Substitutions in a helical minibinder against a phage BppU N-terminal domain protein

A surface that mixes hydrophobic side chains with charges and exposed backbone poses a double problem: a binder has to cover the nonpolar parts without stripping water from polar groups that it cannot pair. The target here, a BppU N-terminal domain-containing protein from an uncultured Caudovirales phage, presented such a site, spread over strands and loops. The binder was a helical minibinder of 90 residues. All structures and binding effects described here were predicted by computation, and none was measured in a laboratory.

Target sequence: MSKIYALSEDPKLSMLETEVLWVGDRSAVVMRLVDENGSAVDVTTGTLAVTYINAQTGAAYTFPSGTATITKQYPAEGVISILPPSAYPTAGVIRISVSFTNGATIRRFGPLYTDVLSL

Starting binder sequence: SDEEWRELFWELAEEVEPAIINVKAAALELNNQGKHEAVREIYEEIKEIQDEFMDEYEEAKNNREKYFALKDFYENLEDVLEEIQELIAQ

Structure prediction before any mutation:
């Protein structure tokens, strides 16, 4: 079973442990979105967006094409799967963040830090 | 007060975030050297210190205990970074 990473609304908590991502691979990352108390956030209704940042430079981690695909696997339990816009193009430390918009409400989760490695 | 401990936690978390980035950047450099078995062992160590932190954080009764859980995690990250840097230098 793939690891499910908890992404918290508390911006001062970060998940260090992650499965390694690989340059040239297009693997999804599965996340469980939780509030500041660790309770799952129901994302059934609303819009999700993902942001990728090069954590070492602070600049956008740029994919050559496409848009991320976010699948609501178990939305009442806050579980989503994020397929990147394309295969990961460069090695680096990336910062992944998620936003959830429902009407006028915007909720923000993360960051998650992970390595993208070259063989 | 507990509120003061929460503020100290937040201040420490700002130092922890770059420590996480530094550890991951060092692991990336070690991997770029082709030392893949060493990288695997480092990731197992990182998993252990994060699991310990999450256990302590979840068991914490107040912000003072959360602060010391985070402080232990920070110190463990600095130890891992030093270990990686030694491996890079070999």
């Amino acid at each position: 079973m793939s690891k499910i990473y908890a992404l918290s609304e508390d911006p001062k908590l970060s998940m260090l442990e992650t499965e390694v991502l690989w340059v040239g691979d297009r693997s999804a990352v599965v996340m469980r979105l939780v509030d500041e108390n660790g309770s799952a956030v129901d994302v059934t209704t609303g819009t999700l967006a993902v942001t990728y940042i090069n954590a070492q430079t602070g600049a956008a981690y740029t994919f050559p094409s496409g848009t991320a695909t976010i699948t609501k696997q178990y939305p009442a339990e806050g579980v989503i799967s994020i397929l990147p816009p394309s295969a990961y193009p460069t090695a680096g430390v990336i910062r992944i963040s998620v936003s959830f918009t429902n009407g006028a409400t915007i909720r923000r989760f993360g960051p998650l830090y992970t390595d993208v490695l070259s063989l | 007060s507990d509120e003061e401990w929460r503020e100290l936690f937040w201040e420490l978390a700002e130092e922890v975030e770059p420590a996480i980035i530094n550890v991951k950047a060092a692991a990336l450099e070690l991997n770029n050297q082709g030392k893949h078995e060493a990288v695997r062992e480092i990731y197992e160590e990182i998993k252990e210190i994060q699991d310990e932190f999450m256990d302590e954080y979840e068991e914490a009764k107040n912000n003072r205990e959360k602060y010391f859980a985070l402080k232990d995690f920070y110190e463990n990250l600095e130890d891992v970074l030093e270990e990686i840097q030694e491996l890079i230098a070999q």

In the starting model, helix 1 of the binder supplied most of the interface. Its W10 and A13 lay against target K12, its E17, I20, I21 and K24 gathered around target Y113, and its L28 and N31 reached target G92 and L117, respectively. From helix 2, binder Y43 hydrogen bonded to target D115, binder Q50 hydrogen bonded to the backbone of target L16, and binder Y57 rested on target L13. From helix 3, binder F73 touched target L16. A script chose the substitutions, all in the binder. Each mutant was made from and compared with the best design so far, called the incumbent.

W10Y, in helix 1, was predicted to be neutral. The tryptophan had packed against target K12, and the tyrosine did the same. Either ring can lie along the hydrocarbon part of a lysine, so the larger indole apparently offered nothing extra. The starting design remained the incumbent.

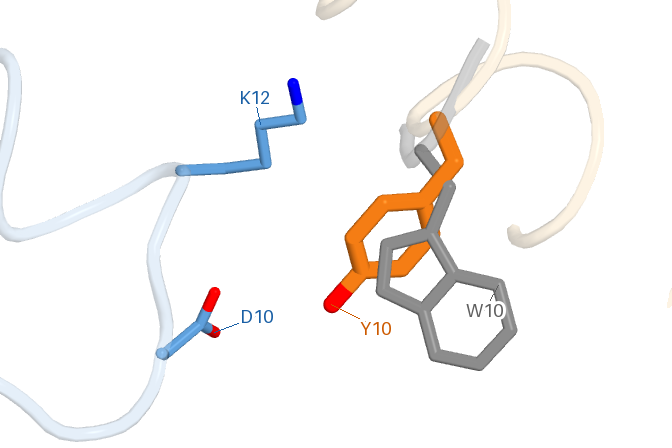
Binder W10Y beside target D10 and K12, with the old side chain in gray, the new one in orange and target residues in blue. The close-ups each come from a single predicted structure, whose polar contacts are dashed; the text follows the consensus of the predictions, so the two can differ.

E17Y, further along helix 1, was predicted to impair binding severely. The glutamate had packed against target Y113 and hydrogen bonded to it, whereas the mutant could not be placed reliably on the target. Tyrosine replaces a flexible, charged group with a bulky neutral ring, and either the size or the lost charge could have been responsible. The substitution was discarded.

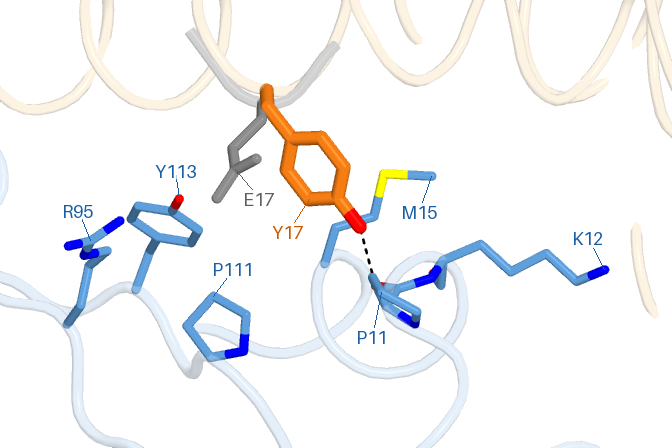
Binder E17Y with target P11, K12, M15, R95, P111 and Y113.

For E17Q, the predicted effect was also strongly negative. No dependable model of the complex emerged, so the fate of the hydrogen bond to target Y113 was unknown. Glutamine has nearly the shape of glutamate and can still hydrogen bond, but it is uncharged. Together with the tyrosine result, this suggested that the carboxylate itself mattered, and the incumbent kept E17.

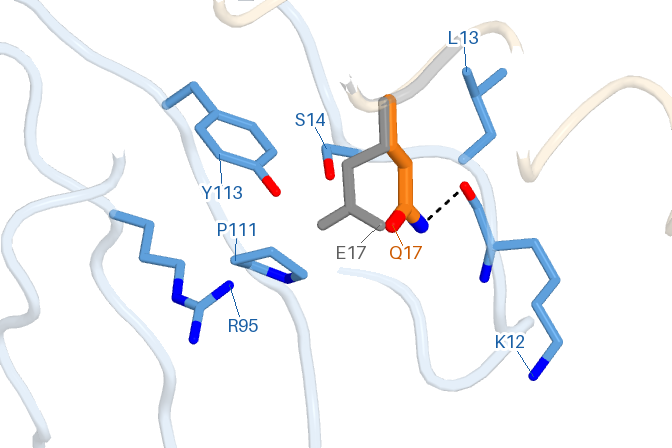
Binder E17Q with target K12, L13, S14, R95, P111 and Y113.

N31H, near the end of helix 1, was predicted to improve binding. The asparagine had touched target L117 and hydrogen bonded to the backbone of target S118. Histidine preserved these interactions and also packed against target W22, plausibly because an imidazole combines hydrogen-bonding nitrogens with a flat surface suited to an indole. Elsewhere, binder K24 gained a hydrogen bond to the backbone of target E17, binder K47 met target T18, and binder M54 met target M15, so the benefit may not have been wholly local. This mutant became the incumbent.

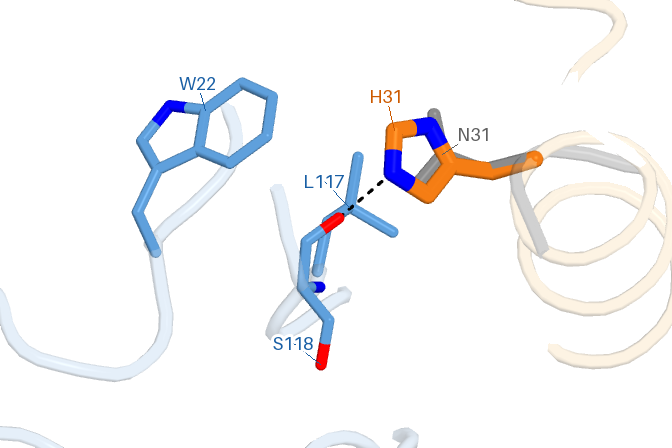
Binder N31H with target W22, L117 and S118.

A25V, in helix 1 of the new incumbent, was predicted to be highly deleterious. The alanine had only grazed target Q56, V93 and D115, while the valine packed against target Q56. One reading is that a branched nonpolar group crowded a polar neighbor where the helix needed to approach closely. Valine is also less favorable in a helix than alanine, which was retained.

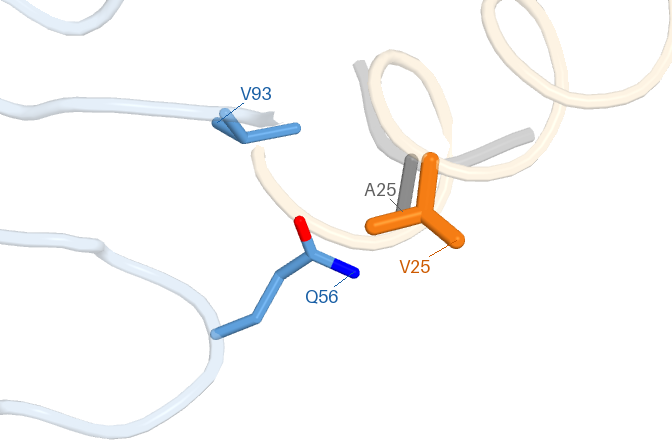
Binder A25V with target Q56 and V93.

The predicted effect of A27L, in the same helix, was negative. Alanine and leucine alike made only glancing contact with target D115, so the added hydrocarbon found no new surface to cover. The contacts did not explain the decline, and the mutant was set aside.

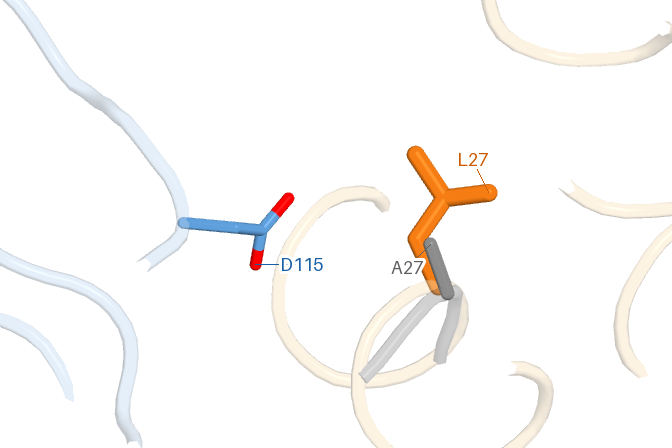
Binder A27L with target D115.

Y43T, in helix 2, was predicted to impair binding greatly. In the incumbent, the tyrosine packed against target V20, D115 and L117 and hydrogen bonded to D115. With threonine, the binder had no well-defined placement. Threonine has a hydroxyl too, but holds it close to the backbone, probably too far from the aspartate, and it has no ring to cover the nonpolar neighbors.

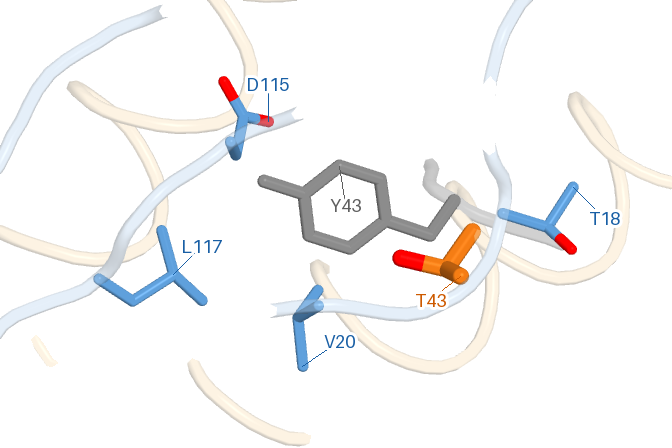
Binder Y43T with target T18, V20, D115 and L117.

Y43K likewise had a large negative predicted effect, and the bound arrangement was uncertain. Lysine is long and could in principle pair with target D115. The result suggested that a complementary charge on a flexible chain was no replacement for a rigid ring that covered target V20 and L117 while positioning a hydrogen bond.

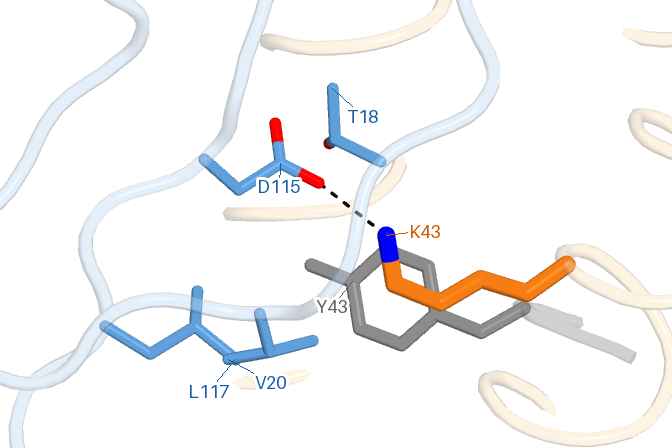
Binder Y43K with target T18, V20, D115 and L117.

Y43P was predicted to be strongly deleterious, again without a trustworthy model of the complex. Proline removes both the aromatic surface and the hydroxyl that had engaged target D115, and it may also have distorted helix 2. The simplest inference covering threonine, lysine and proline was that this site needed the combined packing and hydrogen bonding of tyrosine. The incumbent kept Y43.

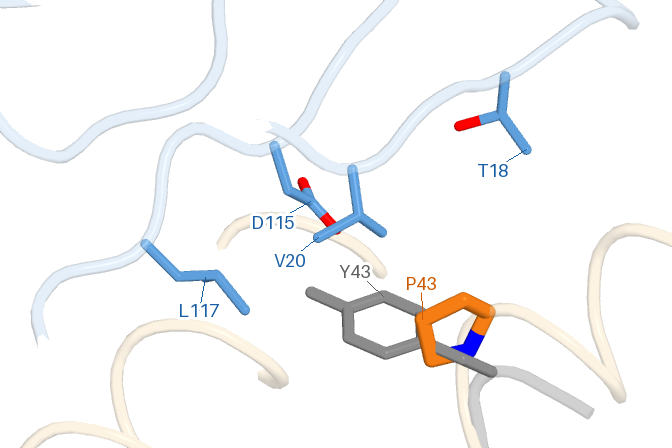
Binder Y43P with target T18, V20, D115 and L117.

H31R, in helix 1, was predicted to impair binding sharply. The histidine had fitted against target W22 and L117 while bonding to the backbone of target S118, but the arginine mutant could not be positioned with any certainty. Since asparagine and histidine both made that backbone bond, the site seemed to suit a compact polar group, and arginine may have been too long or too strongly charged. Histidine stayed.

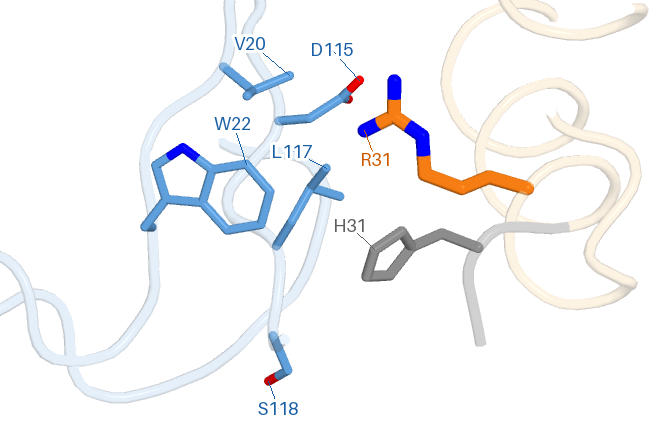
Binder H31R with target V20, W22, D115, L117 and S118.

For I21A, in helix 1, the predicted effect was strongly negative. The isoleucine had lain against target Y113, and trimming it to a methyl group left no reliable bound model. Alanine is well tolerated in helices, so lost nonpolar packing on the target ring was a likelier cause than a damaged helix. The substitution was not kept.

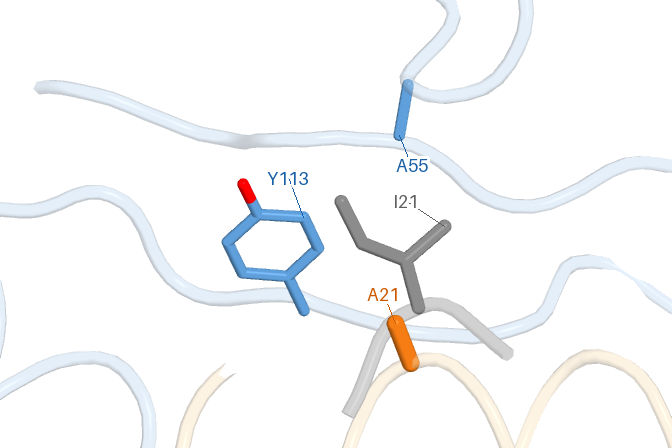
Binder I21A with target A55 and Y113.

L28I, also in helix 1, was predicted to leave binding about the same. The leucine had rested on target G92, and the isoleucine touched target V93, D115 and L117 as well. The two side chains are isomers, and spreading the same hydrocarbon over more neighbors apparently brought no net gain. The incumbent retained L28.

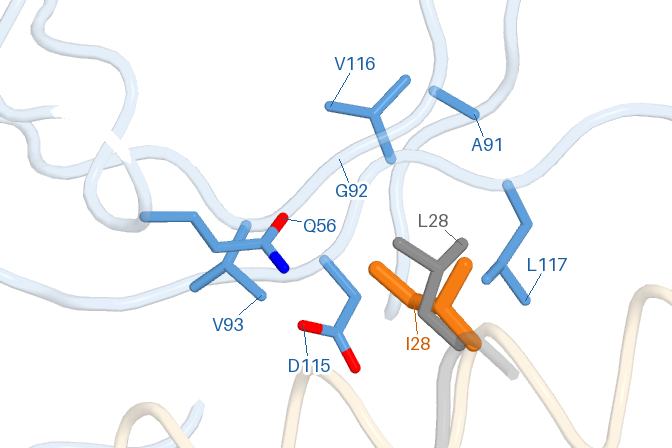
Binder L28I with target G92, V93, D115 and L117 among the surrounding residues.

Y57A, in helix 2, was predicted to be deleterious. The tyrosine had covered target L13, whereas the alanine made no consistent contact with the target. Uncovering this loop leucine probably accounted for the loss, which was smaller than that from replacing binder Y43. The mutant was dropped.

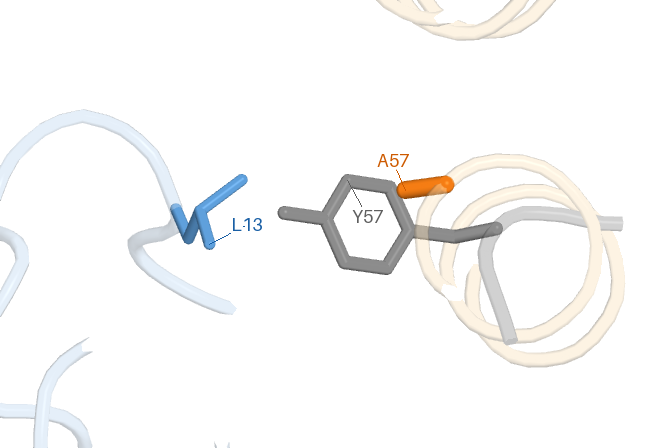
Binder Y57A with target L13.

E17D, in helix 1, was predicted to be beneficial. Aspartate maintained the packing and hydrogen bond that glutamate had made with target Y113, and it added a hydrogen bond to target S14. Unlike tyrosine and glutamine, it preserved the negative charge. Its shorter chain seemed to place the carboxylate where both target residues could reach it, perhaps with less flexibility to lose on binding. The mutant became the incumbent, now carrying E17D and N31H.

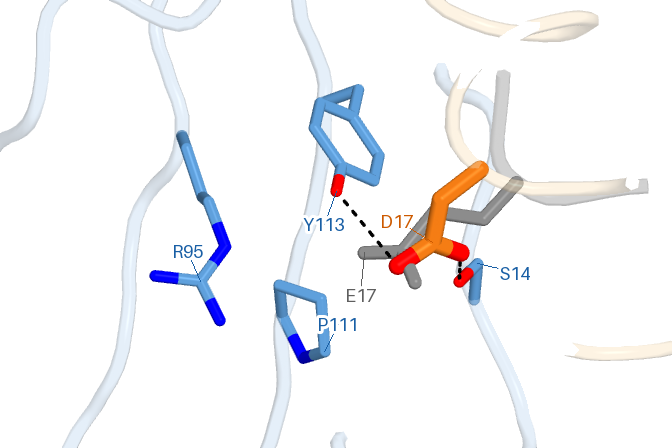
Binder E17D with target S14, R95, P111 and Y113.

L28F had a large negative predicted effect. The leucine had sat against target G92, and with phenylalanine the binder found no convincing position. Glycine has no side chain, so whatever packs there meets the target backbone directly. Given that isoleucine had been tolerated, the space probably accommodated a medium aliphatic group but not a larger, rigid ring. Leucine was retained.

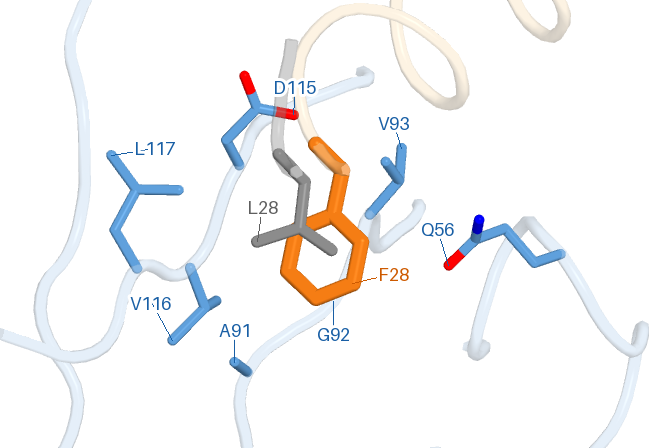
Binder L28F with target Q56, A91, G92, V93, D115, V116 and L117.

E14S, in helix 1, was predicted to be neutral. In the incumbent, the glutamate formed a salt bridge with target K12, while the serine had no lasting target contact. Salt bridges open to water often contribute little, because both partners are well solvated when apart, and that may have applied here. The incumbent was unchanged.

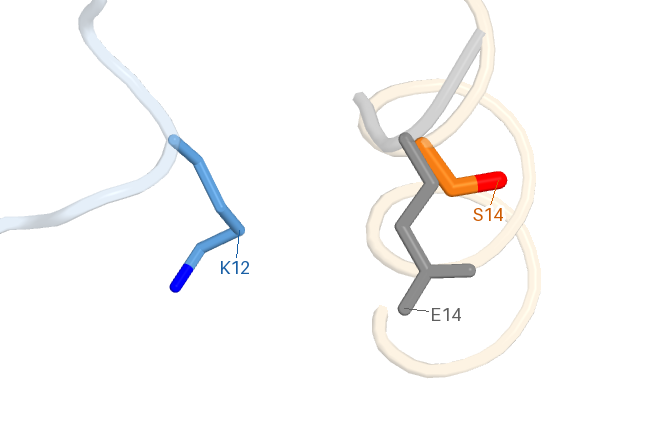
Binder E14S with target K12.

E14D also had no appreciable predicted effect. Aspartate kept the charge but lost the salt bridge to target K12, presumably for lack of reach, and made no other stable target contact. Elsewhere, binder Y57 gained a hydrogen bond to target D10. Since serine had been neutral without that gain, the salt bridge appeared dispensable. Binder E14 stayed in place.

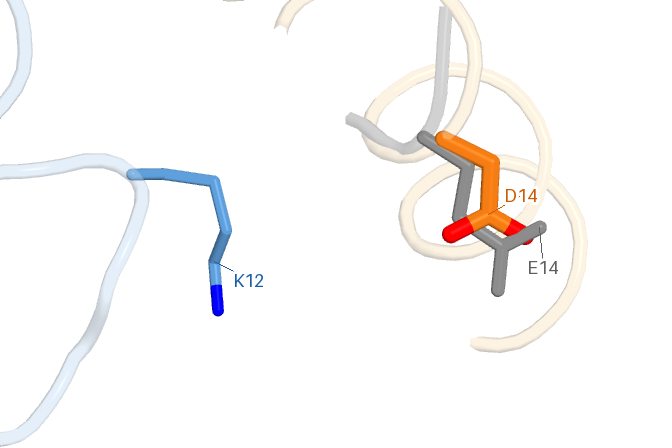
Binder E14D with target K12.

K24A, in helix 1, was predicted to improve binding greatly. The lysine had packed against target L16, V93 and D115 and hydrogen bonded to the backbone of target E17. Alanine kept only the nonpolar partners, target L16 and V93. Around it the interface shifted: binder I20 and F53 gained packing on target M15, while binder K47 left target T18 and binder F73 left target L16. A reasonable inference is that a long, charged side chain between hydrophobic residues cost more in crowding and lost hydration than its hydrogen bond repaid, and that a methyl group let the helices settle better. This mutant became the incumbent, adding K24A to E17D and N31H.

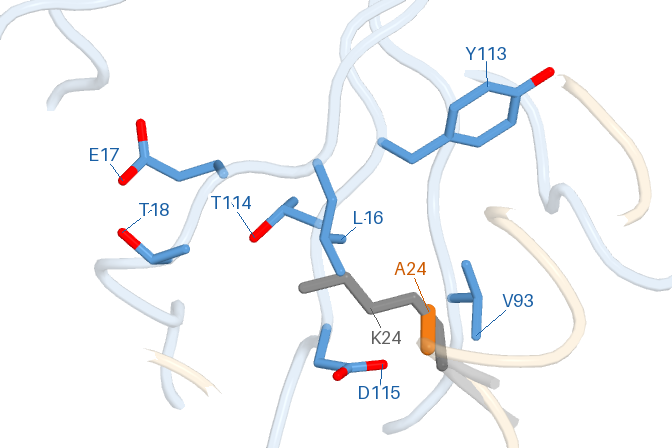
Binder K24A with target L16, E17, T18, V93, Y113, T114 and D115.

F53T, in helix 2, was predicted to be severely deleterious. The phenylalanine had packed against target L13 and M15, and the mutant gave no credible bound arrangement. A small polar side chain probably could not span these hydrophobic loop residues, and the branching of threonine may also have weakened the helix. The substitution was rejected.

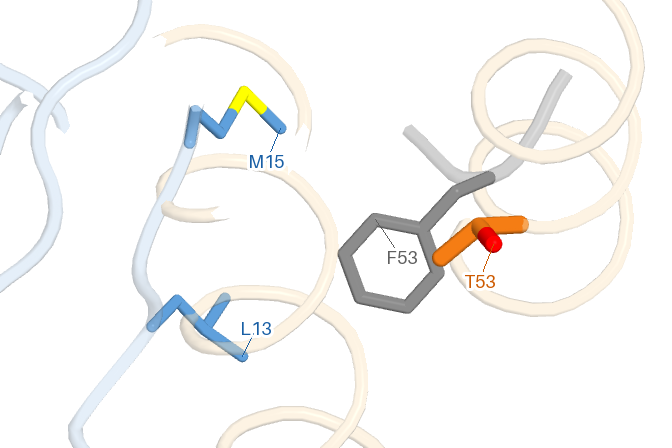
Binder F53T, laid onto the pose of the incumbent, with target L13 and M15.

The best design overall carried E17D, K24A and N31H. It was predicted to bind far better than the starting design, and its interface was modelled with confidence.

Final binder sequence: SDEEWRELFWELAEEVDPAIINVAAAALELHNQGKHEAVREIYEEIKEIQDEFMDEYEEAKNNREKYFALKDFYENLEDVLEEIQELIAQ

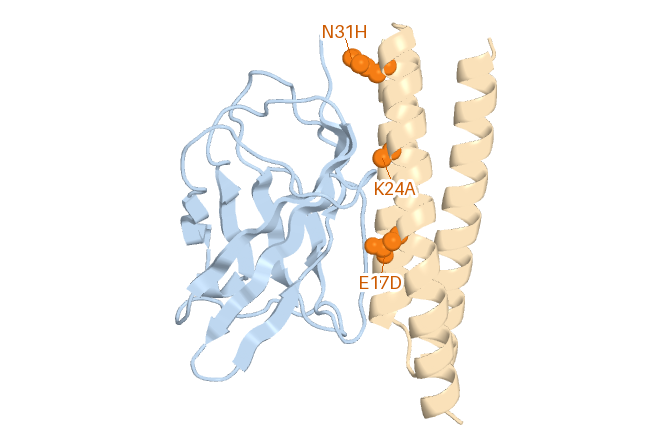
The whole final complex, with the target in pale blue, the binder in pale orange and the side chains changed by E17D, K24A and N31H as orange spheres.

Taken together, the predictions favored a closely fitted helix 1 with polar anchors on either side of a nonpolar stretch. Binder position 17 called for a carboxylate, preferably aspartate, which in the final model hydrogen bonded to target S14 and Y113 and formed a salt bridge with target K12. Binder position 31 did best with histidine, which joined packing on target W22 and L117 to a backbone hydrogen bond. Between these anchors, the favored binder residues were isoleucine at 21 against target Y113, alanine at 24 and 25, and leucine or isoleucine at 28 over target G92.

On helix 2, the predictions favored aromatic side chains: binder Y43 to cover target V20 and bond to target D115, and binder F53 and Y57 to cover the loop around target L13. Binder I20, I46, Q50 and M54 also met that loop at target M15 or L16 in the final model, but were never varied. Binder positions 10 and 14 tolerated the substitutions tried. The predictions argued against removing the charge at binder position 17, shrinking 21, giving up the aromatic rings at 43, 53 or 57, adding bulk at 25, 27 or 28, and placing a long, positively charged side chain at 24 or 31.